Mutating a minibinder against a Knr4/Smi1-like protein

The target was a Knr4/Smi1-like domain-containing protein from Amycolatopsis.

Target sequence: MGLMMGEIEEIASVLRERYGHGEVVGISPDEVEEVRVRQGVEELPLEYRRFLALMGRRAGGMLVGTDIFYPAILPLKDSLDDFPVVRDLISSVPGSLVLGMHQGYQVYVVTDVGSSDPKVLMYEEDEDAPVSEWDSFTDFLRSEMAQLD

Starting binder sequence: MSEEVERYLRFLRQAFDYKYKDKPPEEQARRALRNLAYALRSYAAEGGDYDALVRVYADFFRKEFGLTPEQLKQLPPLPDEEGIERILR

The two are predicted to dock like this:
Amino acid sequence: MGLMMGEIEEIASVLRERYGHGEVVGISPDEVEEVRVRQGVEELPLEYRRFLALMGRRAGGMLVGTDIFYPAILPLKDSLDDFPVVRDLISSVPGSLVLGMHQGYQVYVVTDVGSSDPKVLMYEEDEDAPVSEWDSFTDFLRSEMAQLD
Amino acid sequence: MSEEVERYLRFLRQAFDYKYKDKPPEEQARRALRNLAYALRSYAAEGGDYDALVRVYADFFRKEFGLTPEQLKQLPPLPDEEGIERILR
Repeated sequence: MGLMMGEIEEIASVLRERYGHGEVVGISPDEVEEVRVRQGVEELPLEYRRFLALMGRRAGGMLVGTDIFYPAILPLKDSLDDFPVVRDLISSVPGSLVLGMHQGYQVYVVTDVGSSDPKVLMYEEDEDAPVSEWDSFTDFLRSEMAQLD
Repeated sequence: MSEEVERYLRFLRQAFDYKYKDKPPEEQARRALRNLAYALRSYAAEGGDYDALVRVYADFFRKEFGLTPEQLKQLPPLPDEEGIERILR
């Protein structure tokens, strides 16, 4: 038996216990590669790849209603016409990611290029600055999990 | 009506109360329809029943904007300004 689980594996374990194993579903390596290609980056952050592998299709009740799962995530980086501040930010930072979009008015992005567990920013429509931020992708996920009833 | 579908209606109400209710009436309708288009895209990507989601939203859109379920079913899955304007015409 190996060492202790990483944070993404711990999150997946909590969600499986809460919702059932069939409700926490990852995506294949080929599907992860498709995400990388559509993001237009040379490498996805390590913790984001782990999220996709374990929960990339469904994460129980976590983040339901947010386009963050496969395949809804695929067109998002090309779908920023309603978010000119985000579009400009993404264009100015090679390697940046669009992690998700909630209901057409909140967009989650990564501009901390090269980090294995990058800072996450959330922008809203009509706002010129981030409305929320998390120091890491794993902090973002724990925050979303903590909001579950 | 499923719990998942009811959650989408809650998201619309939250967005409306938080971002849209203080806008001019025509802008409120435009933004609410855009939100629905994004919700339909998200729900369809999860394998959800498009007609079920439209039915849940129908009471809100009828009361607030006088729109019918048939008009709502004309929204494309992706945001489309021309399609939204056609509905509001």

All structures and binding changes described here were computed by a model, not measured.

1. Summary for Y20→L, N35→H and A39→V: a large predicted setback against the starting design, which remained the reference. Binder Y20 had hydrogen-bonded to target E125 and binder N35 to the backbone of target Q103, which A39 only grazed. The candidate could not be placed reliably on the target. Losing those hydrogen bonds may have contributed, but no single mutation could be blamed.

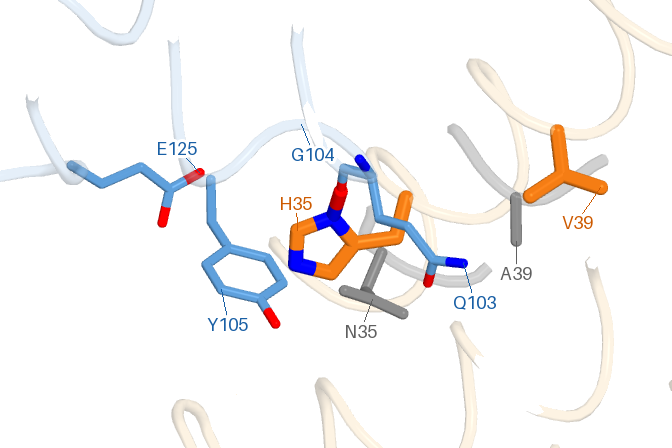
N35→H and A39→V near target Q103, G104, Y105 and E125, with old side chains gray, new ones orange and target residues blue. The close-ups each come from a single predicted structure, whose polar contacts are dashed; the description keeps to bonds found in a majority of the models.

2. Engineered into the reference, R34→G and A45→L greatly loosened predicted binding. Binder R34 had formed salt bridges with target D82 and E125, while binder A45 rested against target A72. The modelled arrangement was uncertain, but glycine cannot form salt bridges and tends to destabilize helices, and leucine may have been too bulky.

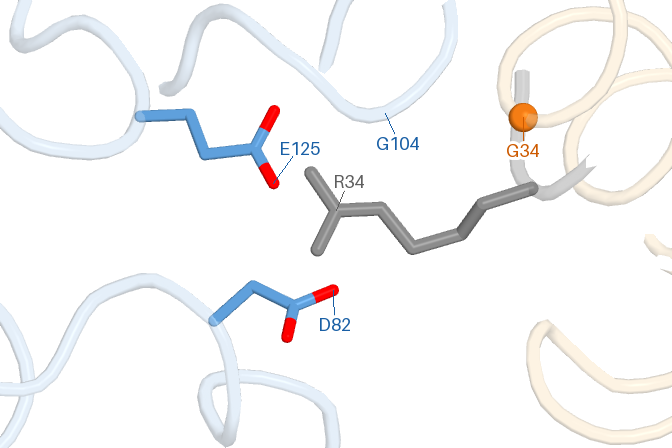
R34→G beside target D82, G104 and E125.

3. Applied to the reference, R7→Y and A39→G disfavored binding in the model. Binder R7 had leaned on target V64, and binder A39 had brushed target Q103. No dependable complex emerged, so the effects of a new ring on helix 1 and a flexible glycine in helix 2 stayed unresolved.

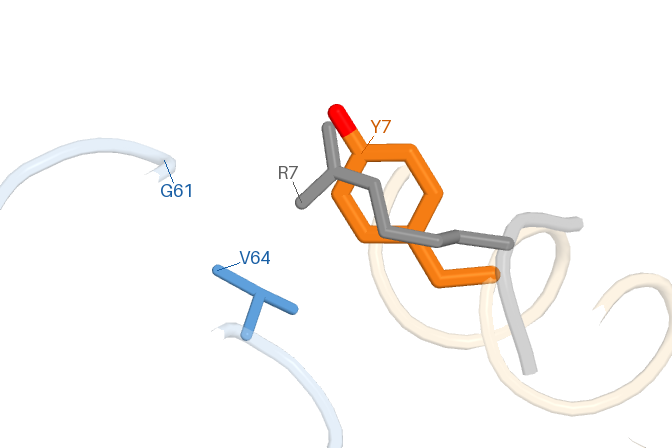
R7→Y beside target G61 and V64.

4. Under the Y38→R variant, interaction with the target was predicted to be strongly disfavored. This helix 2 tyrosine had hydrogen-bonded to target D82 while lying against target M101, Q103 and G104. The candidate had no trustworthy placement. Although arginine can pair with aspartate, it probably could not replace the ring's broad, flat contact.

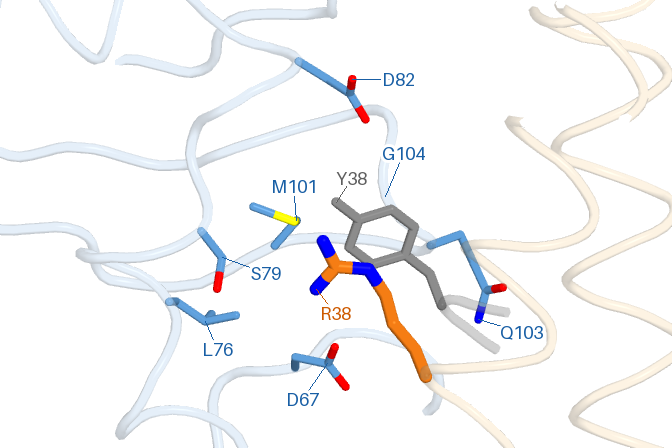
Y38→R among target residues including D82, M101, Q103 and G104.

5. Summary for L12→F and E46→Q: a predicted improvement, and both were carried into a new reference. Binder L12 had made no lasting target contact, whereas F12 just reached target Q103. Binder Q46 gave up the glutamate's faint touch on target G65. Elsewhere, binder F11 left target V64, and binder K23 lost its salt bridge to target D126. These contacts did not explain the gain, though removing a negative charge near an acidic surface may have helped.

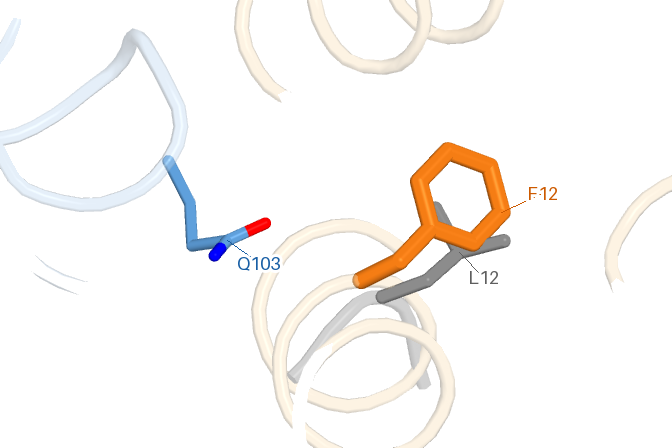
L12→F beside target Q103.

6. Introduced into the new reference, R7→P and K19→R sharply weakened computed binding. Binder P7 still touched target V64. Binder R19 kept the lysine's contact with target Y105 and salt bridge to E124, but bridged to E125 instead of E127. Despite some gains on helix 2, binder F11 lost target G65 and Q103, and binder Y18 lost target Y105. Proline may have distorted helix 1, although its effect was not isolated.

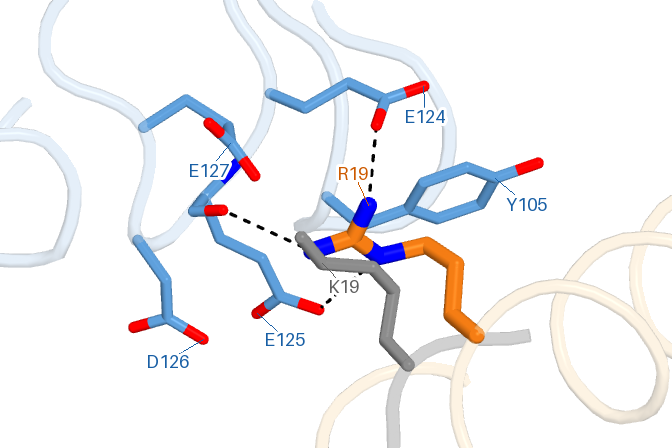
K19→R beside target Y105, E124, E125 and E127.

7. Applied to the reference, Y8→R was about neutral for predicted binding and was not adopted. The binder's tyrosine had rested on target G65, whereas arginine only skimmed G65, D67 and Q103. Gains elsewhere, including a backbone hydrogen bond between binder F12 and target Q103, apparently offset losses such as the salt bridge from binder K19 to target E127.

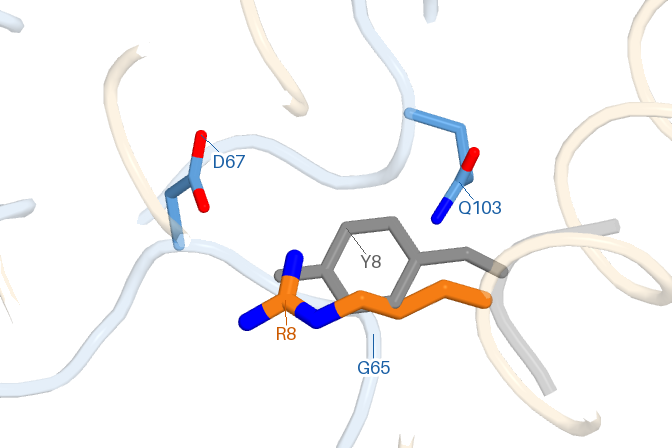
Y8→R beside target G65, D67 and Q103.

8. With E4→K and A15→E, the modelled interaction was heavily disfavored. Binder E4 had formed a salt bridge with target R58, and binder A15 had sat against target Y105. The model found no convincing arrangement. Lysine could have repelled R58, while glutamate could have crowded Y105 and brought negative charge toward an acidic region.

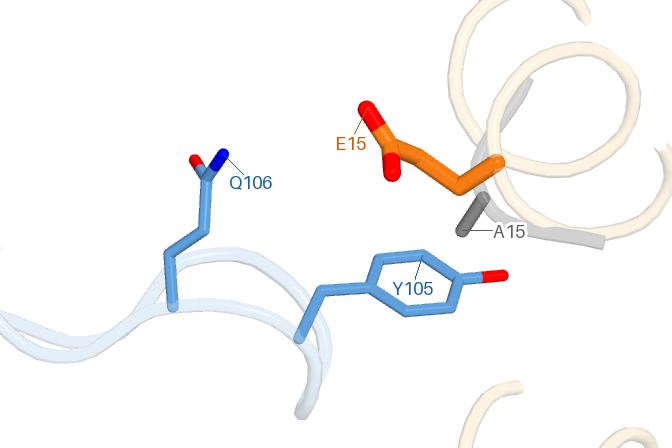
A15→E beside target Y105 and Q106.

9. Summary for Y8→H: a predicted setback. The histidine contacted target V64 rather than G65, and the binder shifted. Binder R7 moved from target V64 to L148, and binder F11 lost target G65 and Q103, although binder F12 settled against Q103. The smaller ring seemingly held helix 1 in a less favorable position.

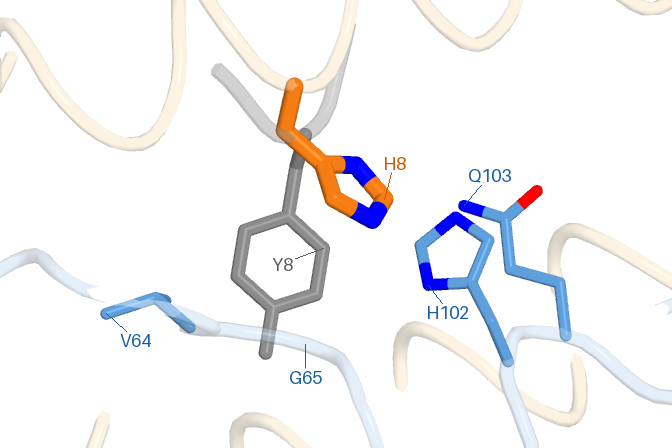
Y8→H near target V64, G65, H102 and Q103, with the old binder laid onto the new pose.

10. Engineered into the reference, Y8→R, Q14→E and R55→A tightened predicted binding, and this candidate became the reference. Binder R8 kept the tyrosine's contact with target G65 and added a salt bridge to target D67. Binder F12 gained its backbone hydrogen bond to target Q103 and binder R41 met target P75, while binder K19 lost target E127. Binder positions 14 and 55 had no stable target contact before or after. Since Y8→R alone had been neutral, one or both probably helped indirectly, perhaps by changing how helix 1 sat.

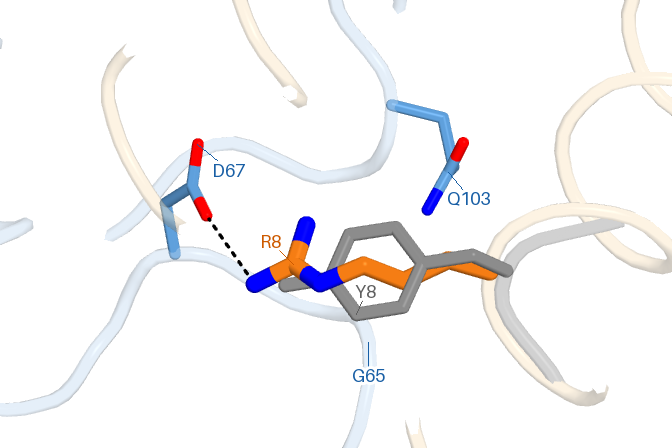
Y8→R with target G65, D67 and Q103.

11. Applied to that reference, G83→A favored binding in the model and was carried forward. Neither residue at this position in binder helix 5 made steady contact with the target, so contacts did not explain the result. Alanine suits helices better than glycine and may have steadied the fold.

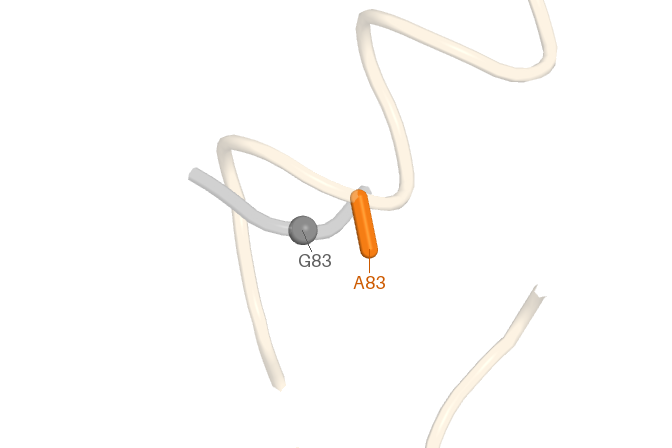
G83→A, with no target residue close enough to be drawn.

12. Under the V54→I, V56→A and Y57→I variant, predicted interaction was strongly disfavored. These helix 3 positions stayed clear of the target before and after. Yet hydrogen bonds disappeared between binder F12 and target Q103, and between binder R34 and the backbone of target G104. Altered packing within the binder may have displaced the contacting helices.

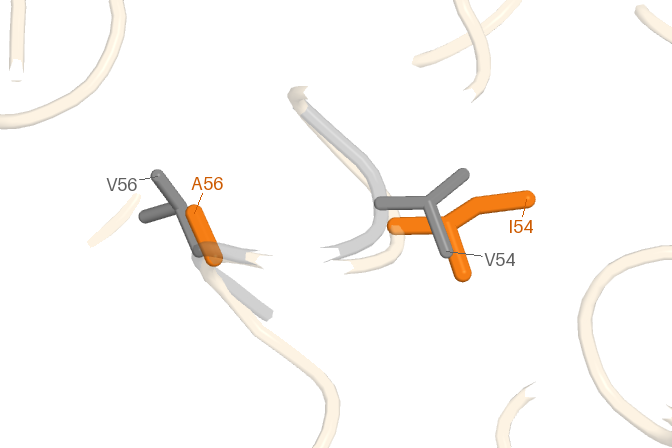
V54→I and V56→A, with no target residue near enough to be shown.

13. Summary for Y18→E: a large computed setback. Binder Y18 had lain against target Y105 and E124 and hydrogen-bonded to the latter, whereas glutamate held no lasting contact. Further along helix 1, binder R8 lost its salt bridge to target D67 and binder F11 lost target G65. Removing the ring and placing an acid near E124 probably both hurt.

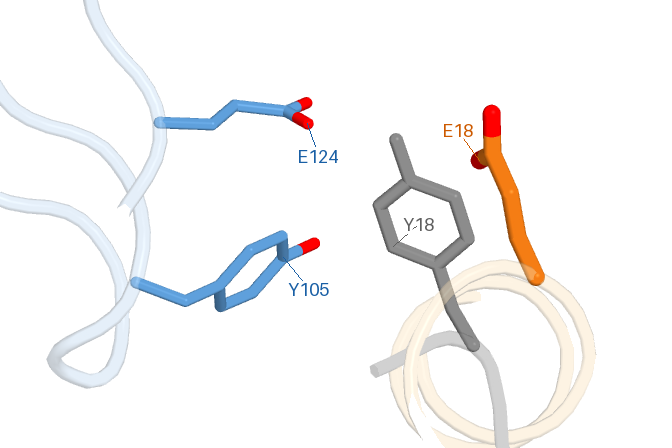
Y18→E beside target Y105 and E124.

14. Built into the reference, Y18→E, K63→R and P77→A greatly loosened modelled binding. Binder K63 and P77 had not engaged the target steadily, and the candidate's placement was uncertain. Given the previous result, losing the tyrosine's hold on target Y105 and E124 was a likely cause, and the added mutations offered no rescue.

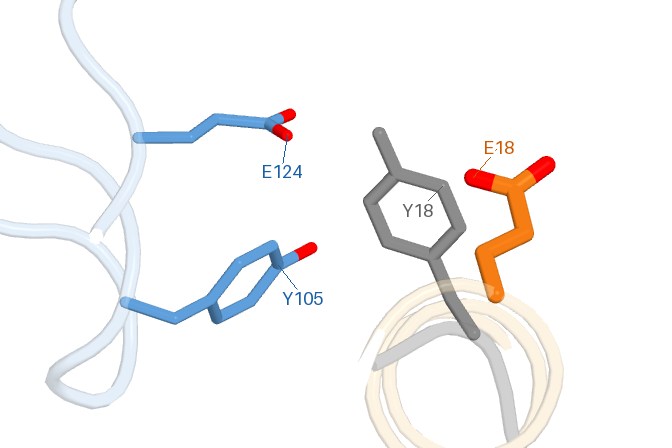
Y18→E with target Y105 and E124.

15. Applied to the reference, R8→E, F11→L and Y38→A strongly disfavored predicted binding. The binder shifted, and its position 8 traded the salt bridge to target D67 for hydrogen bonds to target H102 and Q103. Binder L11 only grazed those two residues, where phenylalanine had fitted closely. Binder A38 touched target Q103 but lacked the tyrosine's contacts with D82, M101 and G104. The new bonds apparently could not make up for losing both rings and the charge pair.

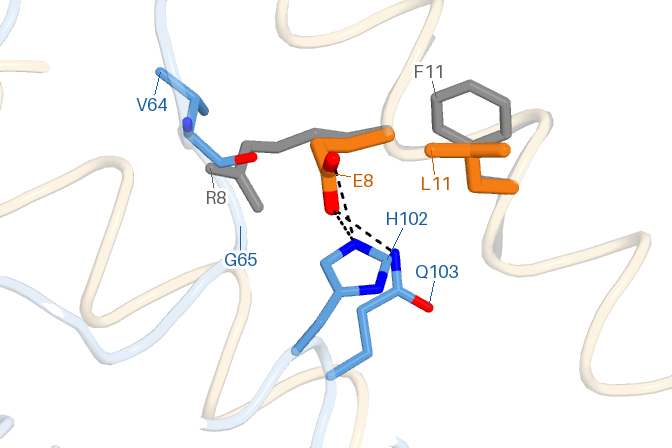
R8→E and F11→L near target V64, G65, H102 and Q103, with the old binder laid onto the new pose.

16. With Y57→I alone, the computed interaction was heavily disfavored. Neither side chain engaged the target steadily, but binder F12 and R34 again lost their hydrogen bonds to target Q103 and G104, and binder R41 left target P75. This mutation was therefore enough to reproduce the kind of loss seen in candidate 12. The tyrosine probably supported the binding helices in a way the smaller, branched isoleucine could not.

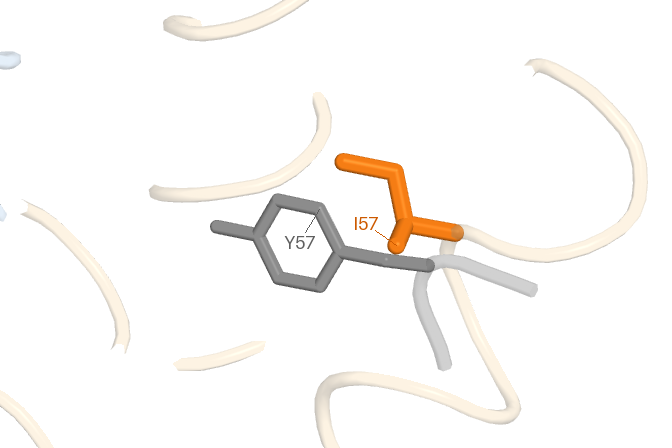
Y57→I, with no target residue close enough to be drawn.

17. Summary for E4→W and K19→W: a large predicted setback. Binder W4 touched target V64, as glutamate had. Binder W19 contacted target Y105, E124 and E125 but could not keep the lysine's salt bridge to E124. Its neighbors Y18 and Y20 also lost their hydrogen bonds to target E124 and E125. The bulky ring may have disrupted this polar network, though the two mutations were not tested separately.

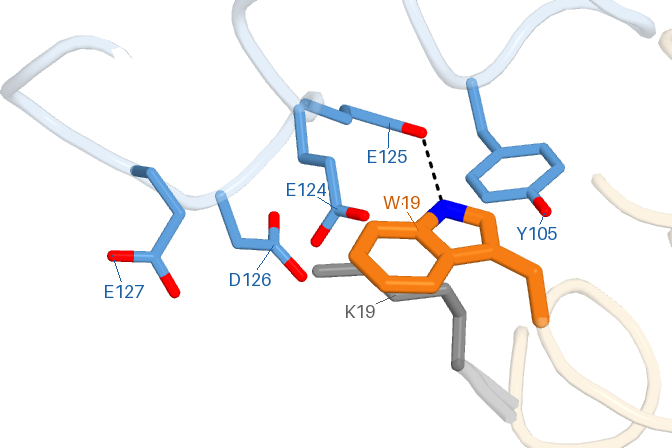
K19→W beside target Y105, E124, E125 and E127.

The best design was candidate 11, which carried Y8→R, L12→F, Q14→E, E46→Q, R55→A and G83→A. It was predicted to bind far better than the starting design, and its interface was modelled with confidence.

Final binder sequence: MSEEVERRLRFFREAFDYKYKDKPPEEQARRALRNLAYALRSYAAQGGDYDALVAVYADFFRKEFGLTPEQLKQLPPLPDEEAIERILR

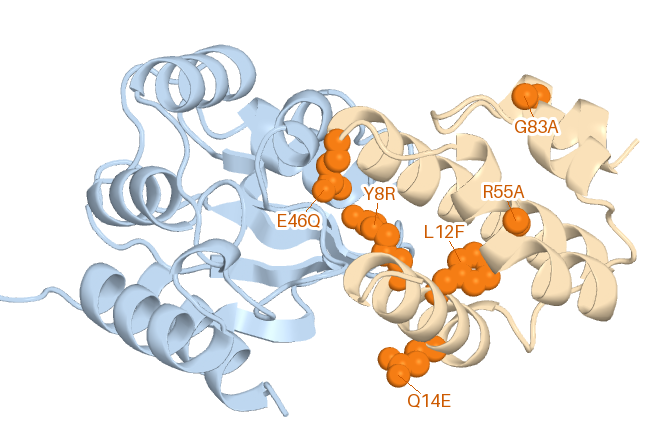
The final complex, with the target pale blue, the binder pale orange and side chains that differ from the start as orange spheres.

The predictions favored a binder whose first two helices met the target's acidic residues with positive charges and hydrogen-bond donors. Binder R8 paired with target D67, K19 with E124, R31 with E125 and D126, and R34 with D82 and E125. Binder Y20, N35 and S42 added hydrogen bonds to target E125, the Q103 backbone and D67, respectively. Aromatic rings supplied close packing: binder F11 against target G65, H102 and Q103, Y18 against Y105 and E124, and Y38 against M101 and G104. Single mutations gave the clearest support for Y18 and Y38, each of which also hydrogen-bonded to a target acid.

Away from the interface, the predictions favored tyrosine at binder position 57 and alanine at 83. They disfavored histidine at 8, glutamate at 18 and arginine at 38. Combined mutations argued more tentatively for phenylalanine at 12, glutamine at 46 and a small residue at 15, and against tryptophan at 19, new acids facing the target, and proline or glycine in the contacting helices.